Mutational analysis of a nanobody modelled against a Flavobacterium nucleotidyltransferase domain

The target was a polymerase beta nucleotidyltransferase domain-containing protein from Flavobacterium, possibly represented here by a single domain.

Target sequence: MLSKSQLHIIIETLKPYHPKKIGLFGSVARNEENIESDIDILFSLHKPIGLFTLSKIHFELEEKLHRKVDLISENGLNKFIKEKVLKEVRYFYEN

The site comprised a helical face (residues 51–62), a strand (69–73) and neighbouring loops, including D38 and residues 75–78. The binder was a 125-residue nanobody, numbered sequentially rather than by an antibody convention.

Starting sequence: EVQLVESGGGLVQPGGSLRLSCAASGFTVSSYLMAWFRQAPGKEREGVSGIRSSEGKIYYADSVKGRFTISSDNAKNTVYLQMNSLRPEDTAVYYCARLVITIGGGDIGYLRAYWGKGTLVTVSS

Here is the predicted structure of the unmutated complex.
């Protein structure tokens, strides 16, 4: 489980891009993480952003969190894993 | 192991030129989307240029179009950024990146960036 300050970092980093929802999934969402576990972030935005902007967000998150991060768009999940991810995701931001 | 080593930064006067190099190991640059980013003191990291040489696809930020040229030398596994007509606002640490993306439903579904350590470019009198 991530701390309140870690969740706040994620929210504030994504906030300028008007997120609809932000959640965690994978080992962090199942409370199975260790300190080296990747942070799997599921997000959706009200409007799309470009590759350069998404890469910048990815860098900022890894730098601020000191952990490896996977940024995953809800619309970009493939159909074979989408149901599993959506079943386990723990949203911590919804606008 | 993926490694990216930037070089070629330095001090240059306005209107001058520099050529940055990104030497890659652990993968073949021609198979990936390679990019240059920059970060000025107190500012957010921003994209500058990108190349996917296998598809002949090249990208530039509006602020550098016509002044900067990205290229690759596949035999040397190296990506270059030729920077001409440099301005003080181009002062930044320049980073090479390998971008791994997938696309689902028409949107970027997954992104991970692998970053170099950067090379400093200073444009001043």
């Amino acid at each position: 489980m991530l701390s309140k300050s870690q969740l706040h970092i994620i929210i504030e980093t994504l906030k300028p891009y008007h997120p609809k929802k932000i959640g965690l999934f994978g080992s962090v969402a199942r409370n199975e993480e260790n300190i080296e576990s990747d942070i799997d972030i599921l997000f959706s935005l009200h409007k799309p952003i470009g590759l350069f902007t998404l890469s910048k967000i990815h860098f900022e998150l890894e730098e601020k969190l000191h952990r490896k991060v996977d940024l995953i768009s809800e619309n970009g999940l493939n159909k074979f894993i989408k149901e599993k991810v959506l079943k386990e995701v723990r949203y911590f931001y919804e606008n | 192991e993926v490694q990216l080593v930037e070089s070629g930064g330095g001090l240059v006067q306005p209107g001058g030129s520099l050529r940055l190099s990104c030497a890659a190991s652990g993968f073949t640059v021609s198979s990936y989307l390679m990019a240059w980013f920059r970060q000025a003191p107190g500012k957010e990291r921003e994209g500058v240029s990108g190349i996917r040489s296998s598809e002949g696809k090249i990208y530039y930020a509006d602020s550098v179009k016509g002044r900067f040229t990205i290229s690759s030398d596949n035999a040397k596994n190296t990506v270059y950024l030729q920077m001409n007509s440099l301005r003080p606002e181009d002062t930044a640490v320049y980073y090479c990146a390998r971008l791994v993306i997938t696309i689902g439903g028409g949107d970027i579904g997954y992104l991970r960036a692998y970053w170099g350590k950067g090379t400093l470019v200073t444009v001043s009198s």

All structures and effects described here were computed, and binding was never measured. Each mutant was made from the current lead, initially the starting nanobody, and compared with it. Mutations always refer to the binder.

Mutant 1. A35R placed a long, charged side chain in CDR1. The original alanine had no assignable contacts, because the starting nanobody could not be docked reliably. The mutation was disfavored by the calculation and was dropped. The binding mode remained uncertain, leaving no structural explanation.

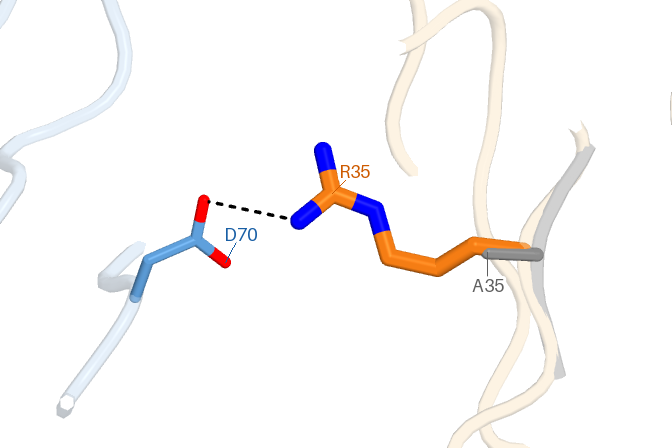
A35R near target D70, with the old binder laid onto the new pose; in close-ups the old side chain is gray, the new one orange and target residues blue. In every panel, a dashed line is a polar contact in that particular model; the text counts only contacts that most of the models share.

Mutant 2. Y110F and A113V were introduced together in CDR3, where neither original residue had dependable contacts. Predicted affinity increased greatly, and the double mutant became the current lead. A defined pose emerged, with F110 against target D70 and I72, and V113 against target S55 and H58, its backbone hydrogen-bonded to H58. CDR3 thus spanned strand and helix, although this comparison could not apportion the credit.

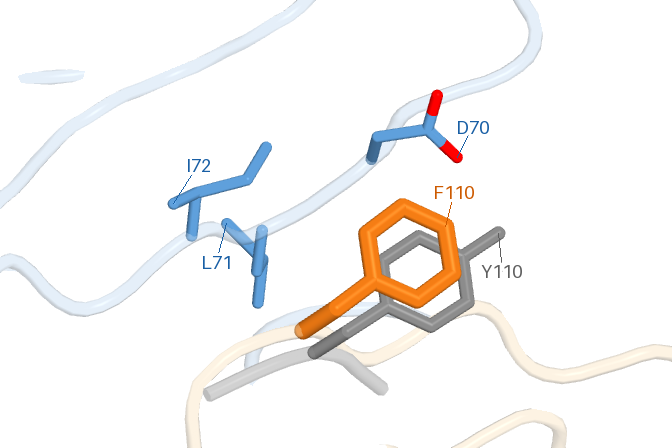
Y110F beside target D70, L71 and I72.

Mutant 3. Y59I replaced a CDR2 tyrosine that rested on target F52. Predicted affinity was essentially unchanged, and the current lead was kept. Isoleucine also reached F52, while binder L111 lost contact with target L51. An aliphatic side chain apparently covered this phenylalanine about as well as a ring.

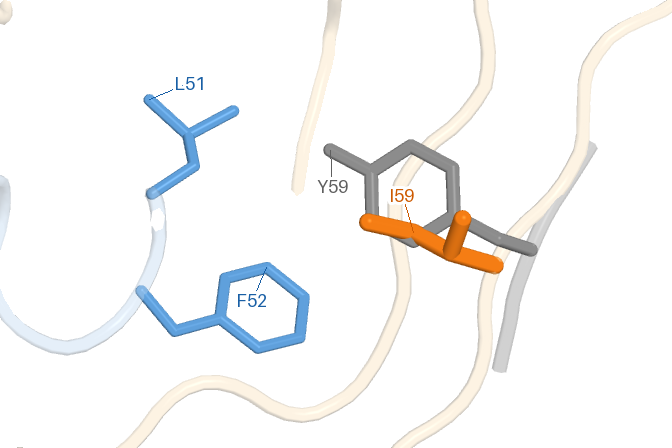
Y59I beside target L51 and F52.

Mutant 4. G104Y added an aromatic side chain to CDR3, where glycine had formed a main-chain hydrogen bond with target G76. The calculation favored this mutant, which became the current lead. Tyrosine lay across target G76, L77 and N78, and covering that loop probably outweighed the loss of the hydrogen bond.

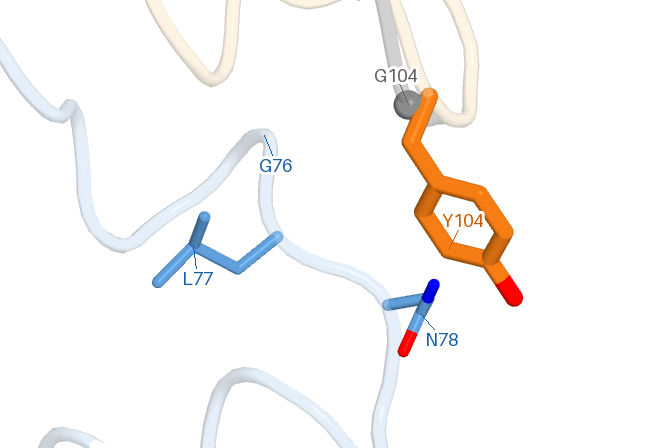
G104Y beside target G76, L77 and N78.

Mutant 5. F110Y restored the original hydroxyl to the ring touching target D70 and I72. Predicted affinity hardly moved, so phenylalanine stayed. Tyrosine kept both contacts and hydrogen-bonded to D70, perhaps merely repaying the cost of removing water from the two groups. This neutral reversal suggested that A113V had supplied most of the gain in mutant 2.

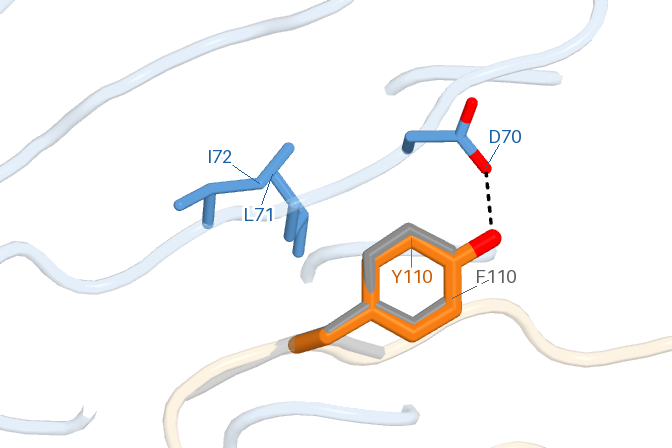
F110Y beside target D70, L71 and I72.

Mutant 6. F110I exchanged the same ring, lying on target D70 and I72, for a branched aliphatic group. The calculation strongly disfavored it, and it was discarded. Isoleucine touched target I72 and L77 but not D70, and binder L111 lost target S55. Hydrophobicity alone seemed insufficient, since a flat ring may be needed to seat CDR3 on the strand.

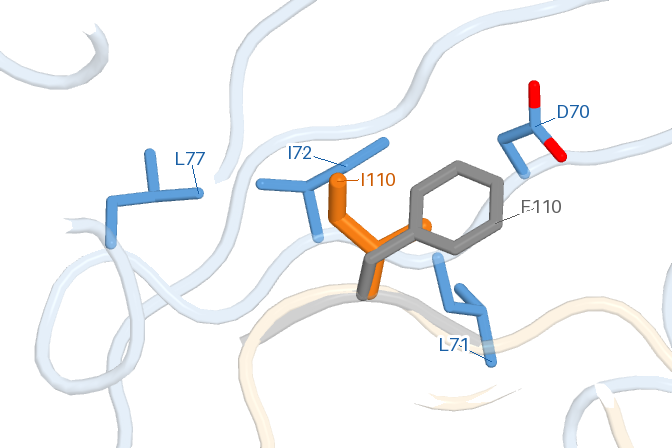
F110I beside target D70, L71, I72 and L77.

Mutant 7. L99G and I101V shortened two CDR3 side chains that both contacted target L51. Predicted affinity decreased sharply, and neither was retained. The nanobody no longer had a reliable placement. Removing nonpolar cover from L51 was the likely cause, but the two effects could not be separated.

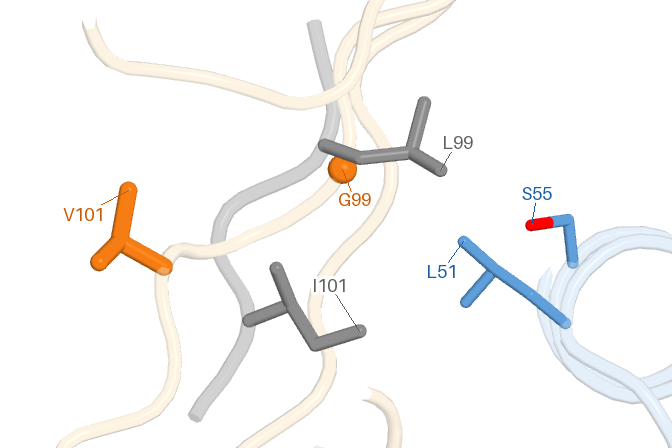
L99G and I101V beside target L51 and S55.

Mutant 8. R112N removed a CDR3 charge that formed salt bridges with target D38 and D70. A large decrease in predicted affinity followed, and arginine was kept. Asparagine hydrogen-bonded to target D70 and the V69 backbone, while binder L111 lost target L51. Neutral hydrogen bonds appeared a poor substitute for a cation between two carboxylates.

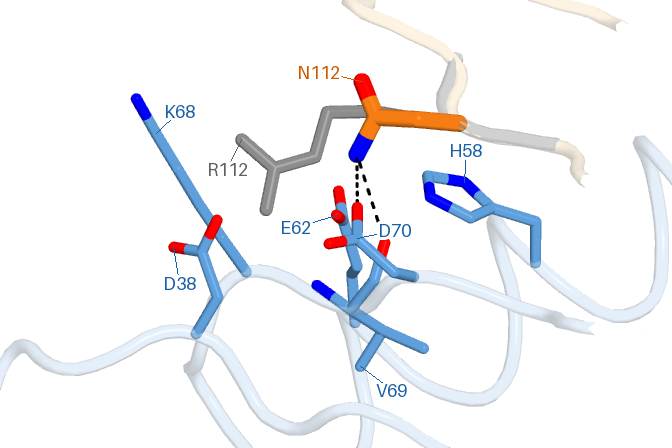
R112N with target D38, H58, E62, K68, V69 and D70.

Mutant 9. Y104N put a small amide in place of the ring covering target G76, L77 and N78. The calculation was indifferent, and tyrosine remained. Asparagine touched G76 and N78 and hydrogen-bonded to the L77 backbone, suggesting that a polar bond could replace aromatic contact with this loop.

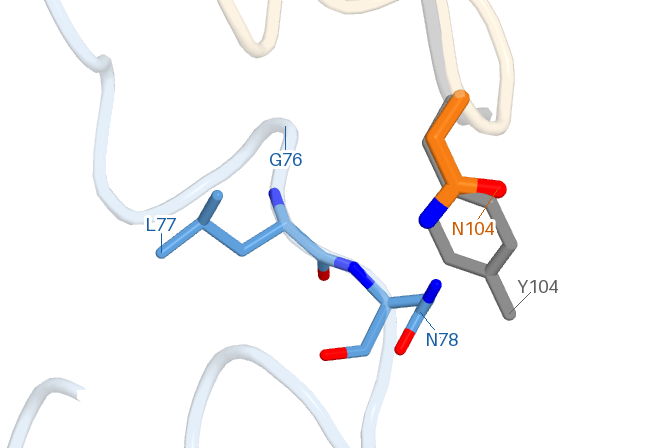
Y104N beside target G76, L77 and N78.

Mutant 10. R112K offered a different cation in place of the arginine bridging target D38 and D70. Predicted affinity decreased, though less than with asparagine, and the current lead stood. Lysine preserved both salt bridges and added a hydrogen bond to the target V69 backbone. These contacts did not explain the loss, but arginine's broad guanidinium group may span two carboxylates better.

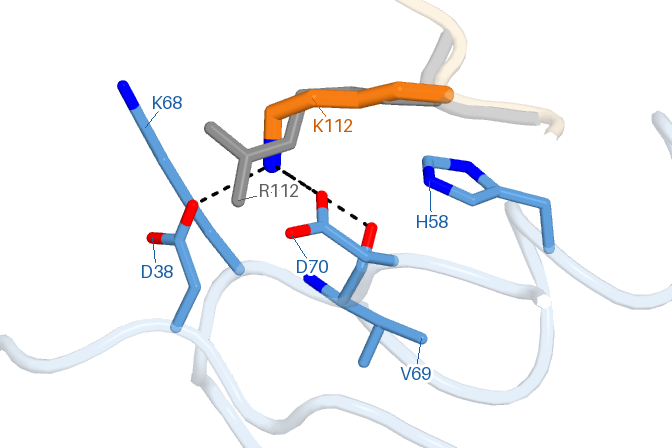
R112K with target D38, H58, K68, V69 and D70.

Mutant 11. Y104L substituted leucine for the tyrosine on target G76, L77 and N78. It was disfavored by the calculation and set aside. Leucine touched G76 and N78 but missed L77. Engaging L77 may therefore matter, since tyrosine and asparagine both did so, whereas glycine and leucine did not.

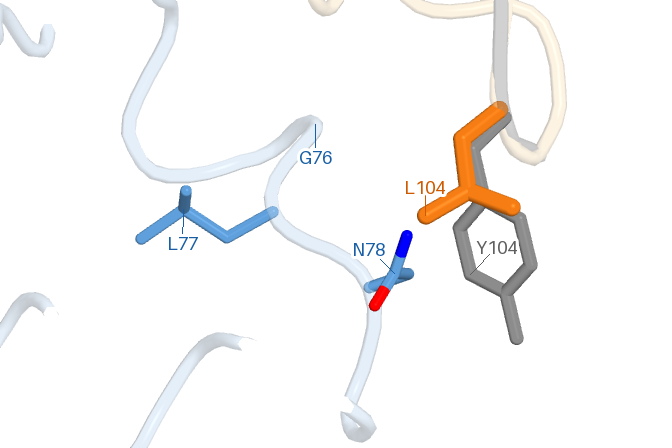
Y104L beside target G76, L77 and N78.

Mutant 12. G109R enlarged a CDR3 glycine whose backbone hydrogen-bonded to that of target S73. Predicted affinity decreased steeply, and glycine was retained. The bond survived, and arginine contacted target N75 and G76, hydrogen-bonding to the N75 backbone. However, binder Y104 lost target L77 and N78, binder L111 lost target L51, and binder R112 approached the like-charged target K68. The added bulk probably displaced the surrounding loop.

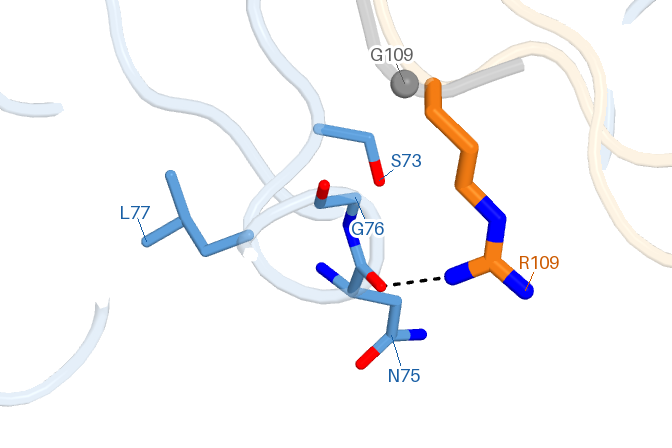
G109R beside target S73, N75, G76 and L77.

Mutant 13. G50Y altered a CDR2 glycine that only grazed target F52. Predicted affinity increased, making this the current lead. Tyrosine contacted target L51 and F52, and binder L33 gained contact with L51 as binder L111 lost it. The ring plausibly filled an empty space over this hydrophobic end of the helix.

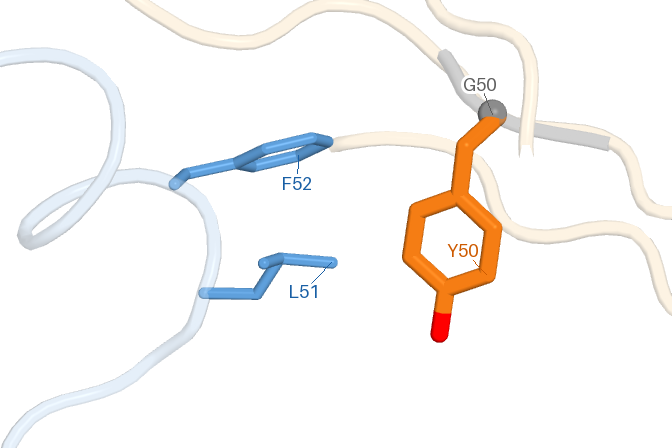
G50Y beside target L51 and F52.

Mutant 14. F110Y was tested again, now alongside binder Y50, with phenylalanine still resting on target D70 and I72. The calculation showed no clear preference, and F110 stayed. Tyrosine again kept both contacts and hydrogen-bonded to D70, supporting the view that the ring mattered more than its hydroxyl.

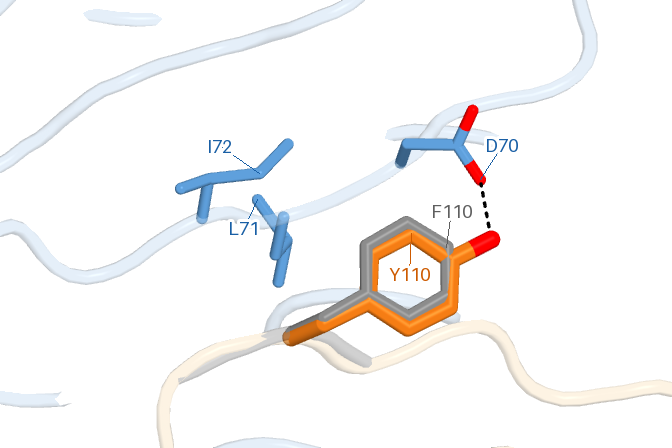
F110Y beside target D70, L71 and I72 in the Y50 background.

Mutant 15. V113Q replaced the valine that touched target S55 and H58 and hydrogen-bonded to H58 through its backbone. This was heavily disfavored by the calculation and was not adopted. Glutamine contacted and hydrogen-bonded to both residues, including the S55 backbone, but binder framework residue W115 lost S55. A compact nonpolar group seemed to fit best, with alanine probably too small and glutamine too long or polar.

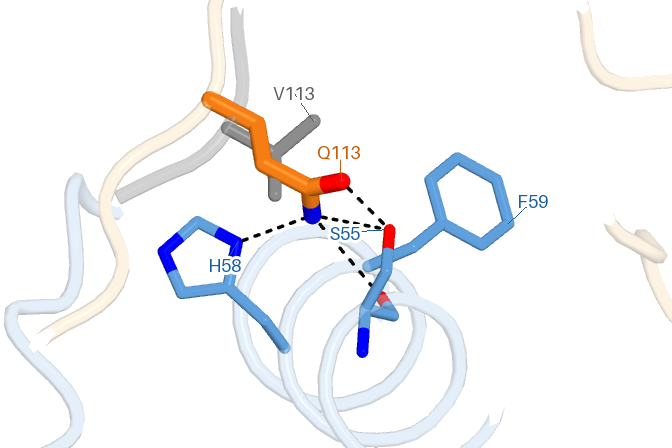
V113Q beside target S55, H58 and F59.

Mutant 16. G109V placed a branched side chain on the glycine paired with the target S73 backbone. Predicted affinity decreased, and the current lead was unchanged. Valine kept that bond and touched target G76, but binder Y104 again lost target L77 and N78. Two unlike side chains had caused the same disturbance, implying a lack of room at position 109.

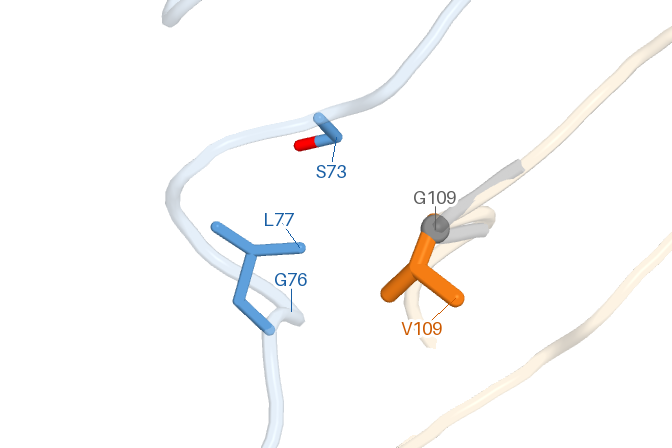
G109V beside target S73, G76 and L77.

The best design overall was mutant 13, carrying G50Y, G104Y, Y110F and A113V. It had a confidently modelled interface and far higher predicted affinity than the starting nanobody.

Final sequence: EVQLVESGGGLVQPGGSLRLSCAASGFTVSSYLMAWFRQAPGKEREGVSYIRSSEGKIYYADSVKGRFTISSDNAKNTVYLQMNSLRPEDTAVYYCARLVITIYGGDIGFLRVYWGKGTLVTVSS

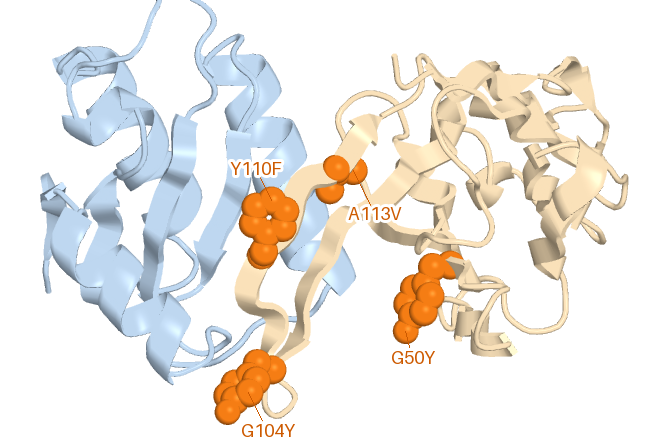
The final complex, with the target pale blue, the binder pale orange and side chains differing from the start as orange spheres.

Taken together, the predictions favored a CDR3 laid along the target strand, with main-chain hydrogen bonds from binder G109 to target S73 and binder L111 to target L71. The preferred side chains were glycine at 109, an aromatic ring at 110 over target D70 and I72, arginine at 112 between target D38 and D70, and valine at 113 against target S55 and H58. Position 104 suited tyrosine or asparagine, either of which engaged target L77.

On the helix, the predictions favored nonpolar cover of target L51 and F52, supplied by binder Y50 with L33, L99, I101, I108 and Y59, the last replaceable by isoleucine. Binder framework residues F37, R45 and W115 also met the helix, and binder E44 formed a salt bridge with target K56, although these positions went untested. The changes to avoid, according to the calculation, were bulk at binder position 109, loss of the ring at 110, replacement of arginine at 112, a long polar group at 113, leucine at 104, and shortening 99 and 101 together. Extra hydrogen bonds did not compensate when the surrounding fit was disturbed.